# Fitting a minibinder to a ComF family protein

The surface in question belongs to a ComF family protein from Bacteroidota. It is a patch of helices and neighboring loops, where a tyrosine, leucines and a histidine sit among charged side chains. An 85-residue minibinder covers it using its first, third and fourth helices.

Target sequence: MIRWLQDLLLFFFPVNCLVCGKSLHNTEEVLCLGCEYRMPRTGYRDDPENPVSKLFWGRVPVECGTSLFRFEKGSSYQTLLHALKYKGNRKSGIYLGRLLGHELKTTSYSECEMIIPVPLHKKRYRERGYNQSELIGRGLSDVLGIPMATNVLVRTRQHDSQTTMGRLDRFENVSGNFSLSPRAPDISDRRILLIDDVVTTGATLETCCRVLLGSFRCKIYVATVSCA

Starting binder: MDLFADVDPDDPDAVRALRKIARKLARKDPDSEEVRRAIRVLRKRPNPSAEKYLEVYELALEEGDEDKARYFLDRYLSRLEELLQ

The two are predicted to dock like this:
């Protein structure tokens, strides 16, 4: 796009940084360069003893886990997480996925072969019209060049283990509120990048890991946009 | 050793390989001589929209933040890749 045409479009359709409110240049998206630089990054990356990785110690075998930035109450960067859940703001999810991709491109996470987003509950999907983890995965896929699979995990209702349906849950490899999609490809022997928007206790990601590892001999890495 | 002295900055396959090598080298040390040599070759064809990421990459190195430097180096390399499409 020619520079003068880009300037004309910005005049009629101004875009402001979500963090500082300053007008964005035509080469900026969502955040200005200054706010991108000052983002409170975790720096966890490939450190297997980082706080995100430790959430899974003794619970499920995760190769490594990381998050792009730390959640800080009262921080202007809270607007990024809020934007992920705002109806109609798909652009922010894809953008944050691209930033996460740039963080991971020079790490072992870039050697993963498939990106799997944590599925959103059907009720919440109807309310928002999208799965924010899927949008993050699209941006991440664009930067890393790794395909995303949205047909591996589904959210489902867990049955009591003493019922016939609960016994079938174990046979069907159902764990908590998650199971394999009937259309799930065989991901054995692959390095999998499991992603979500935020990690707190790790319970959701742990459950997803159990479902995947219950059916496949795969290696799982975890990445999120934020951690609390 | 002069690892990248003969890389032709106008050969798209050689430049693509150089970007991949730079990312790999930066995993160990984003301020290594090899990384800086790779950047020097890539800068023989400068682009202002990509160069801004090198400015903040250098700032991150000055602050001693190697992970941030790796991040912005990747932003630089990725921007160069986008402009060639």

All structures and binding effects here are computed, and only experiments could confirm them. Each trial makes one or more swaps in the parent, the best binder so far.

## The aromatic pair on helix 4

The first trial is Y71K. The binder's Y71 hydrogen-bonds to target E36 and R41 and packs against both, as well as L99, H102 and E103. Predicted affinity turns out far lower, and no reliable binding pose emerges. Lysine might seem to suit the glutamates, but a thin, flexible chain probably cannot fill the space a ring does.

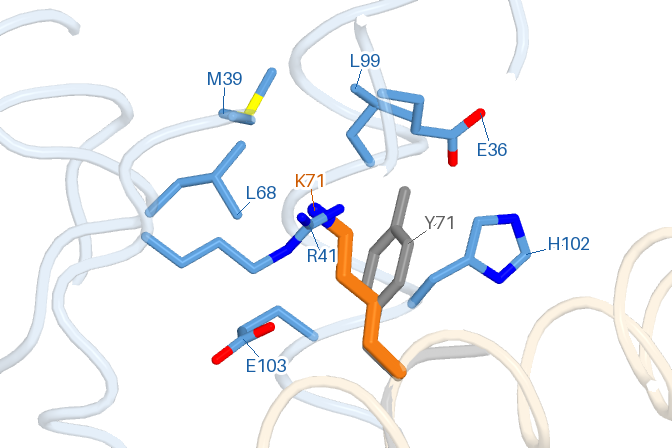
Y71K among target E36, R41, L99, H102 and E103, with the old side chain gray, the new one orange and target residues blue. Each close-up shows one of several predicted models, with close polar atoms joined by dashes; some don't hold up in repeat predictions, and the text doesn't count them.

Next door, F72N replaces a phenylalanine resting on target E36 and Y37. In the model, this swap seems highly unfavorable to binding. The binder's placement becomes uncertain, likely because small, polar asparagine offers little of the lost nonpolar surface.

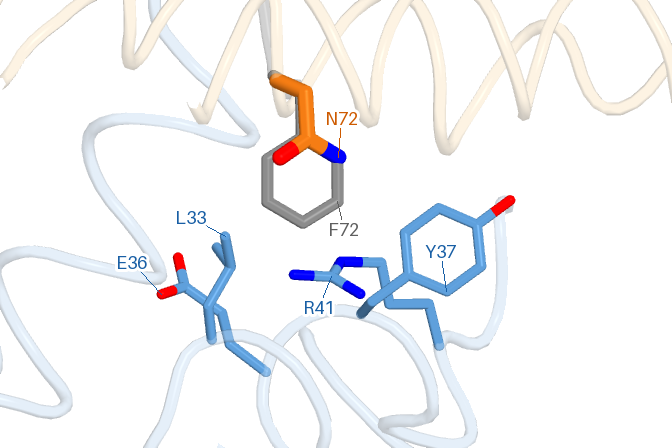
F72N beside target L33, E36, Y37 and R41.

Y71Q+F72L changes both rings, which together reach from target E36 and Y37 across to H102. The modelled complex appears far less stable than the parent's, again without a trustworthy pose. Glutamine can hydrogen-bond and leucine is hydrophobic, so ring shape may matter too, though the two effects cannot be separated.

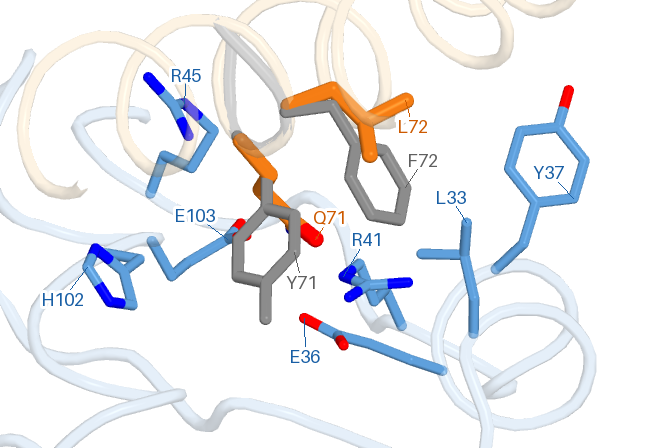
Y71Q+F72L with target E36, Y37, R41 and H102.

## Helix 1 and target K105

R23Y replaces an arginine that lies against target K105, putting two positive charges close together. The predicted affinity is improved. Tyrosine still packs on K105, and it plausibly helps by removing the repulsion while giving the lysine's carbon chain a flat face to rest on. R23Y joins the parent.

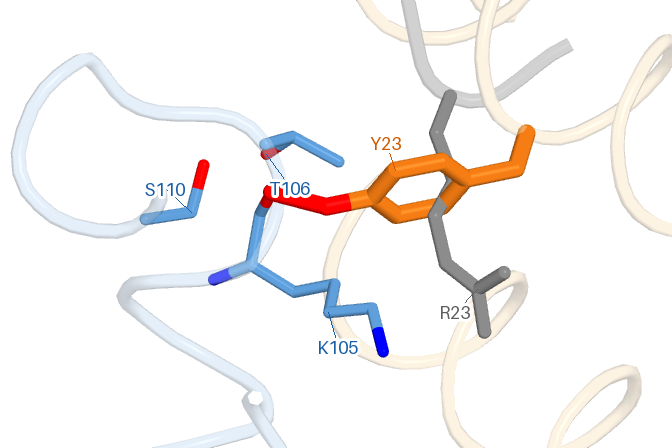
R23Y near target K105, T106 and S110.

## Helix 3 and target Y37

In L54I+L59V, binder L54 has no lasting target contact, while L59 packs against target Y37. The computed outcome is a loss of binding. I54 also stays clear of the target, V59 only grazes Y37, and binder R27 loses a hydrogen bond to the target's T107 backbone. Valine may be too short, though either β-branched residue could also unsettle the helix.

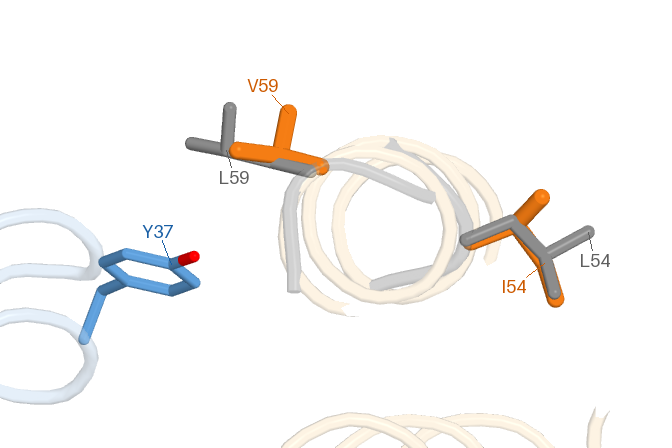
L54I+L59V with target Y37.

A60G removes the methyl group from a residue whose backbone hydrogen-bonds to target Y37. This is predicted to weaken binding greatly. Glycine hardly meets Y37, and binder R27's bond to target T107 disappears here too. Glycine's flexibility probably loosens the helix where its backbone needs to hold still.

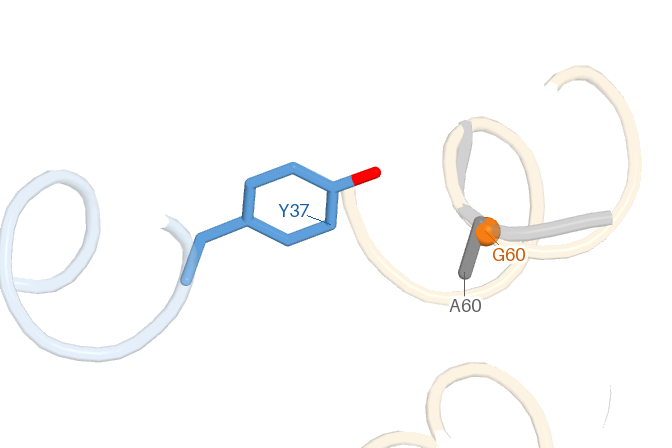
A60G beside target Y37.

## The start of helix 4

E66K+D67G changes two acidic residues: binder E66 makes no consistent target contact, while D67 forms a salt bridge with target R45. Predicted affinity turns out higher. K66 stays off the target, G67 just brushes R45, and binder R27 again loses its bond to target T107. The contacts don't explain the gain, and neither swap can take sole credit. Both are carried forward.

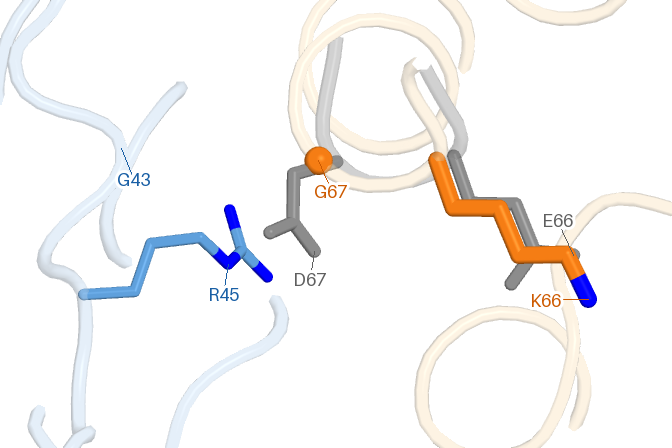
E66K+D67G near target G43 and R45.

K68M replaces a lysine that lies along target Y37 and hydrogen-bonds to its backbone. The swap seems strongly unfavorable to predicted binding, leaving no dependable pose. Methionine has similar reach but no amino group, which suggests that the lysine's charged, hydrogen-bonding tip matters.

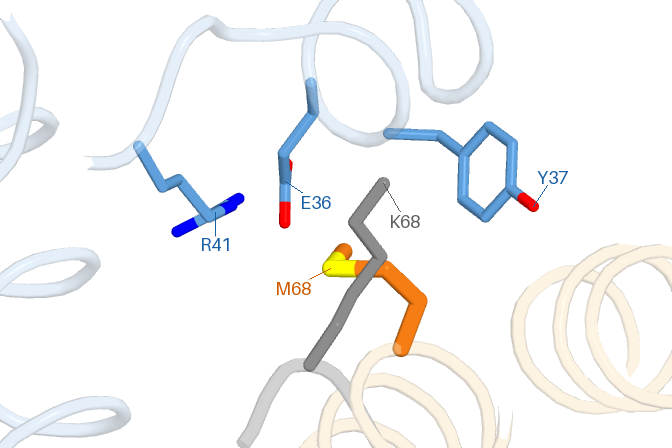
K68M with target E36, Y37 and R41.

## Around target T106

R27Q+R70Y changes two arginines that pack on target T106. Binder R27 also forms a salt bridge with target E111, while R70 sits near the like-charged target R45. With this pair, the modelled complex appears much less stable than the parent's.

Q27 keeps the T106 contact but loses the salt bridge, and Y70 scarcely reaches T106. Binder S78 gains a hydrogen bond to target K105, while Y71 slips off target L99. The missing salt bridge is one plausible cause, but either swap could be responsible.

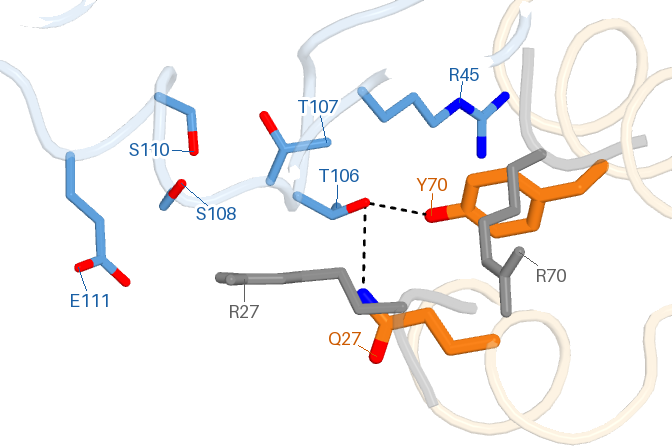
R27Q+R70Y around target R45, T106 and E111.

## The loop at target T27

K52R lengthens a side chain that hydrogen-bonds to target T27 and packs on L33. Predicted affinity is essentially unaltered. Arginine keeps both contacts and adds packing on target H25 and a salt bridge with E28. Exposed charge pairs often gain little over contact with water, which may explain the tie. The parent keeps K52.

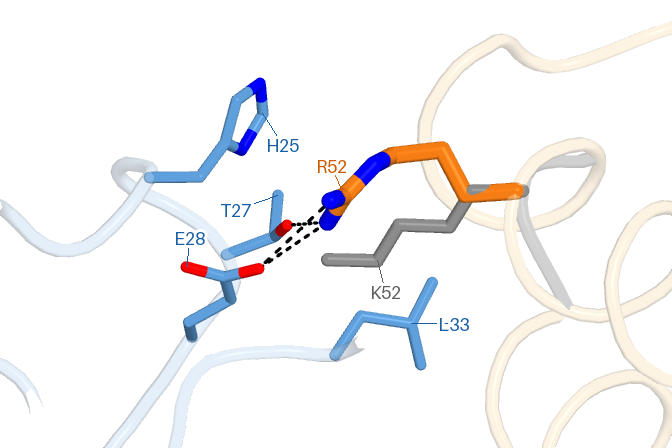
K52R with target H25, T27, E28 and L33.

## Between target H102 and R45

D74S shrinks an aspartate that hydrogen-bonds to target H102 and packs against H102 and K105. The computed outcome for binding is an improvement. Serine keeps both interactions with H102 but leaves K105, and binder R27 gains packing on target T107. A small, neutral group may be cheaper to strip of water than a carboxylate. D74S enters the parent.

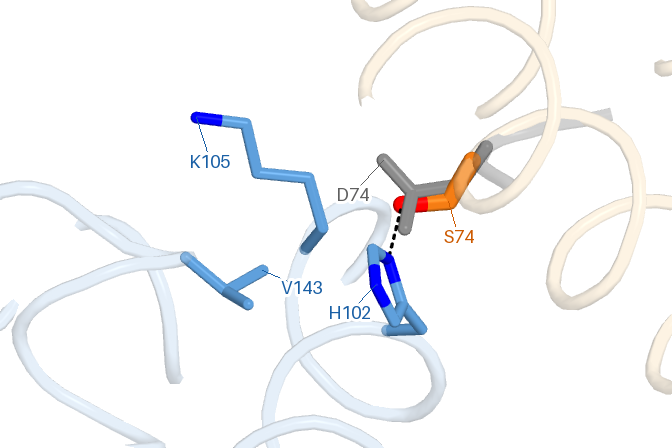
D74S near target H102, K105 and V143.

R70K exchanges one positive residue for another, at a position now packing on target R45 and T106. It leaves predicted binding about the same. Lysine makes the same contacts and keeps the like-charge pairing with R45, so little changes chemically. R70 stays.

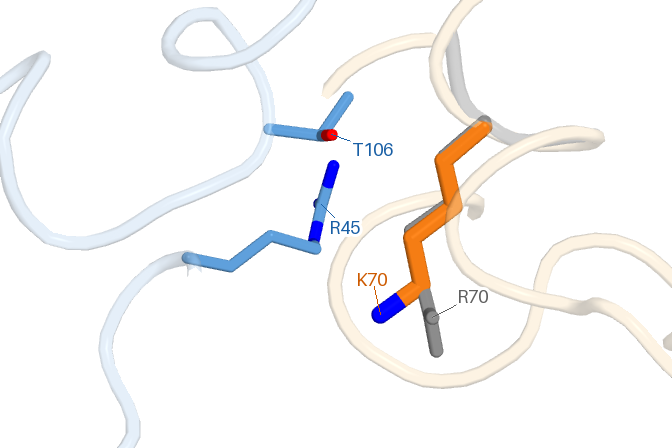
R70K beside target R45 and T106.

## The edges of the interface

K52T+R70W alters binder K52, which touches target T27 and L33, and R70, which touches target R45 and T106. Predicted affinity turns out far lower.

T52 loses the hydrogen bond and nearly all contact with L33, while W70 packs on K105 and T106. Binder A60 gains packing on target Y37, and R27 trades its salt bridge with target E111 for one with D46, adding a bond to the T106 backbone. Short threonine, bulky tryptophan or both may be disturbing the fit.

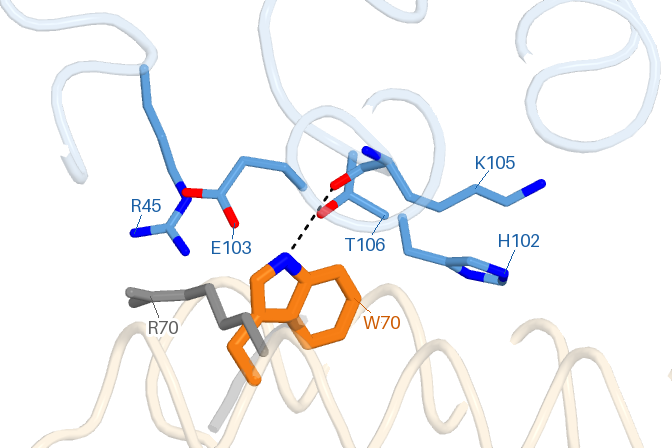
The R70W part of K52T+R70W, with target R45, K105 and T106.

Y23R+E63R changes the tyrosine on target K105 and a glutamate that packs against and hydrogen-bonds to target Y37. In the model, the pair seems very unfavorable to binding. R23 restores the repulsion with K105, R63 has little contact with Y37, and binder A60 loses its backbone bond to that tyrosine. The earlier R23Y result suggests the reversal costs something, and the disruption at Y37 probably adds to it.

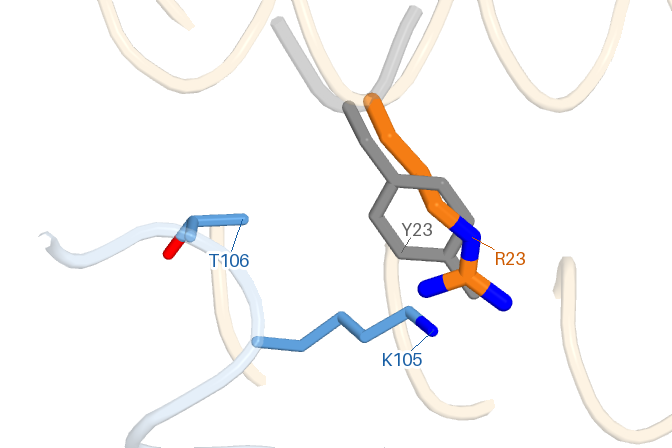
The Y23R part of Y23R+E63R, with target K105 and T106.

## The middle of helix 4

Y71K is now tried in the updated parent, where Y71 hydrogen-bonds to target E36 and packs on E36, R41, L99, H102 and E103. The predicted complex appears far less stable, with no well-defined pose. The gains elsewhere apparently cannot make up for this ring.

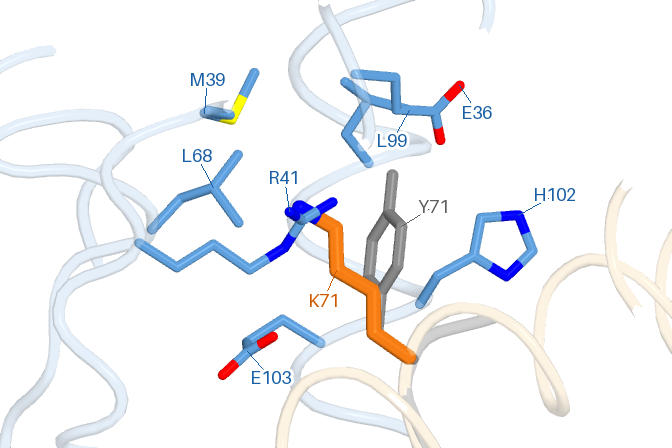
Y71K among target E36, R41, L99, H102 and E103.

In R75H+S78H, binder R75 forms a salt bridge with target E36 and packs on H102, which binder S78 only skims. Computed affinity is roughly unaltered. H75 hydrogen-bonds to E36 and still packs on H102. H78 packs on target H102, D142 and V143 and hydrogen-bonds to D142, but binder E82 now sits near that like-charged aspartate. Gains and losses may cancel, and neither swap is kept.

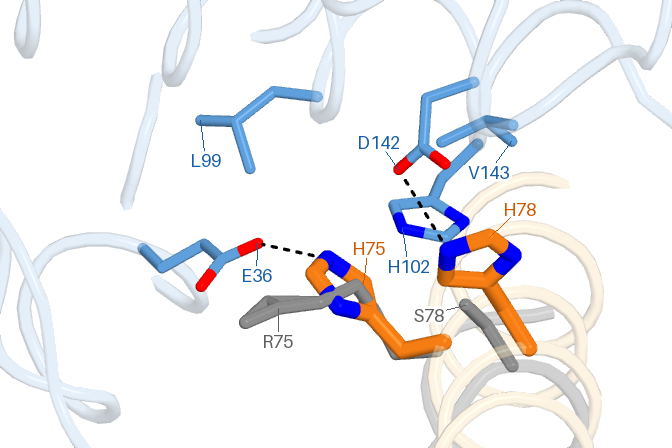
R75H+S78H with target E36, H102, D142 and V143.

F72R puts arginine in place of the ring lying on target E36 and Y37. The predicted outcome is a large loss of binding, and no convincing pose is found. Although arginine could pair with E36, this result and F72N both suggest a site that prefers a nonpolar face.

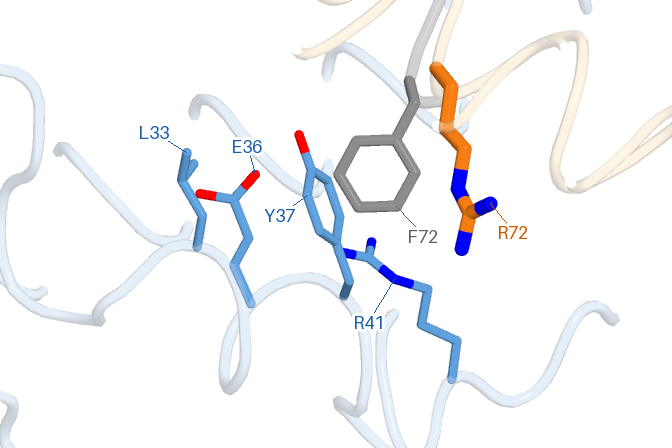
F72R beside target L33, E36, Y37 and R41.

## What this target wants

The best design carries R23Y+E66K+D67G+D74S. It is predicted to bind far better than the starting binder, with a confidently modelled interface.

Its sequence: MDLFADVDPDDPDAVRALRKIAYKLARKDPDSEEVRRAIRVLRKRPNPSAEKYLEVYELALEEGDKGKARYFLSRYLSRLEELLQ

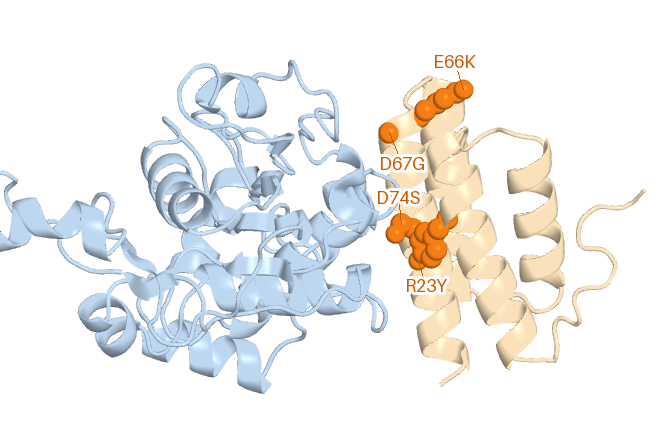
The whole final complex, with the target pale blue, the binder pale orange and the side chains that differ from the start as orange spheres.

The predictions favor an aromatic core on helix 4: binder Y71 spanning target E36, R41, L99, H102 and E103, and F72 against target E36 and Y37. They also favor surrounding Y37, with binder K68 bonding to its backbone and helix-friendly A60 bonding from its own. Binder V56, L59 and E63 complete that enclosure, although none was tested alone.

Farther out, the models prefer a neutral ring at binder position 23 against target K105, and a small hydrogen-bonding residue at 74 against target H102. K66 and G67 are supported only as a pair. Lysine and arginine serve about equally at 52 and 70, and histidines are tolerated together at 75 and 78. R27's salt bridge to target E111 looks worth keeping, on evidence from combined swaps only.

The predictions argue against lysine at binder position 71, polar or charged replacements for F72, methionine at 68, glycine at 60, and a positive charge at 23 facing target K105. Extra contacts at the rim do not by themselves raise predicted affinity, so the core around target E36 and Y37 is the part to protect.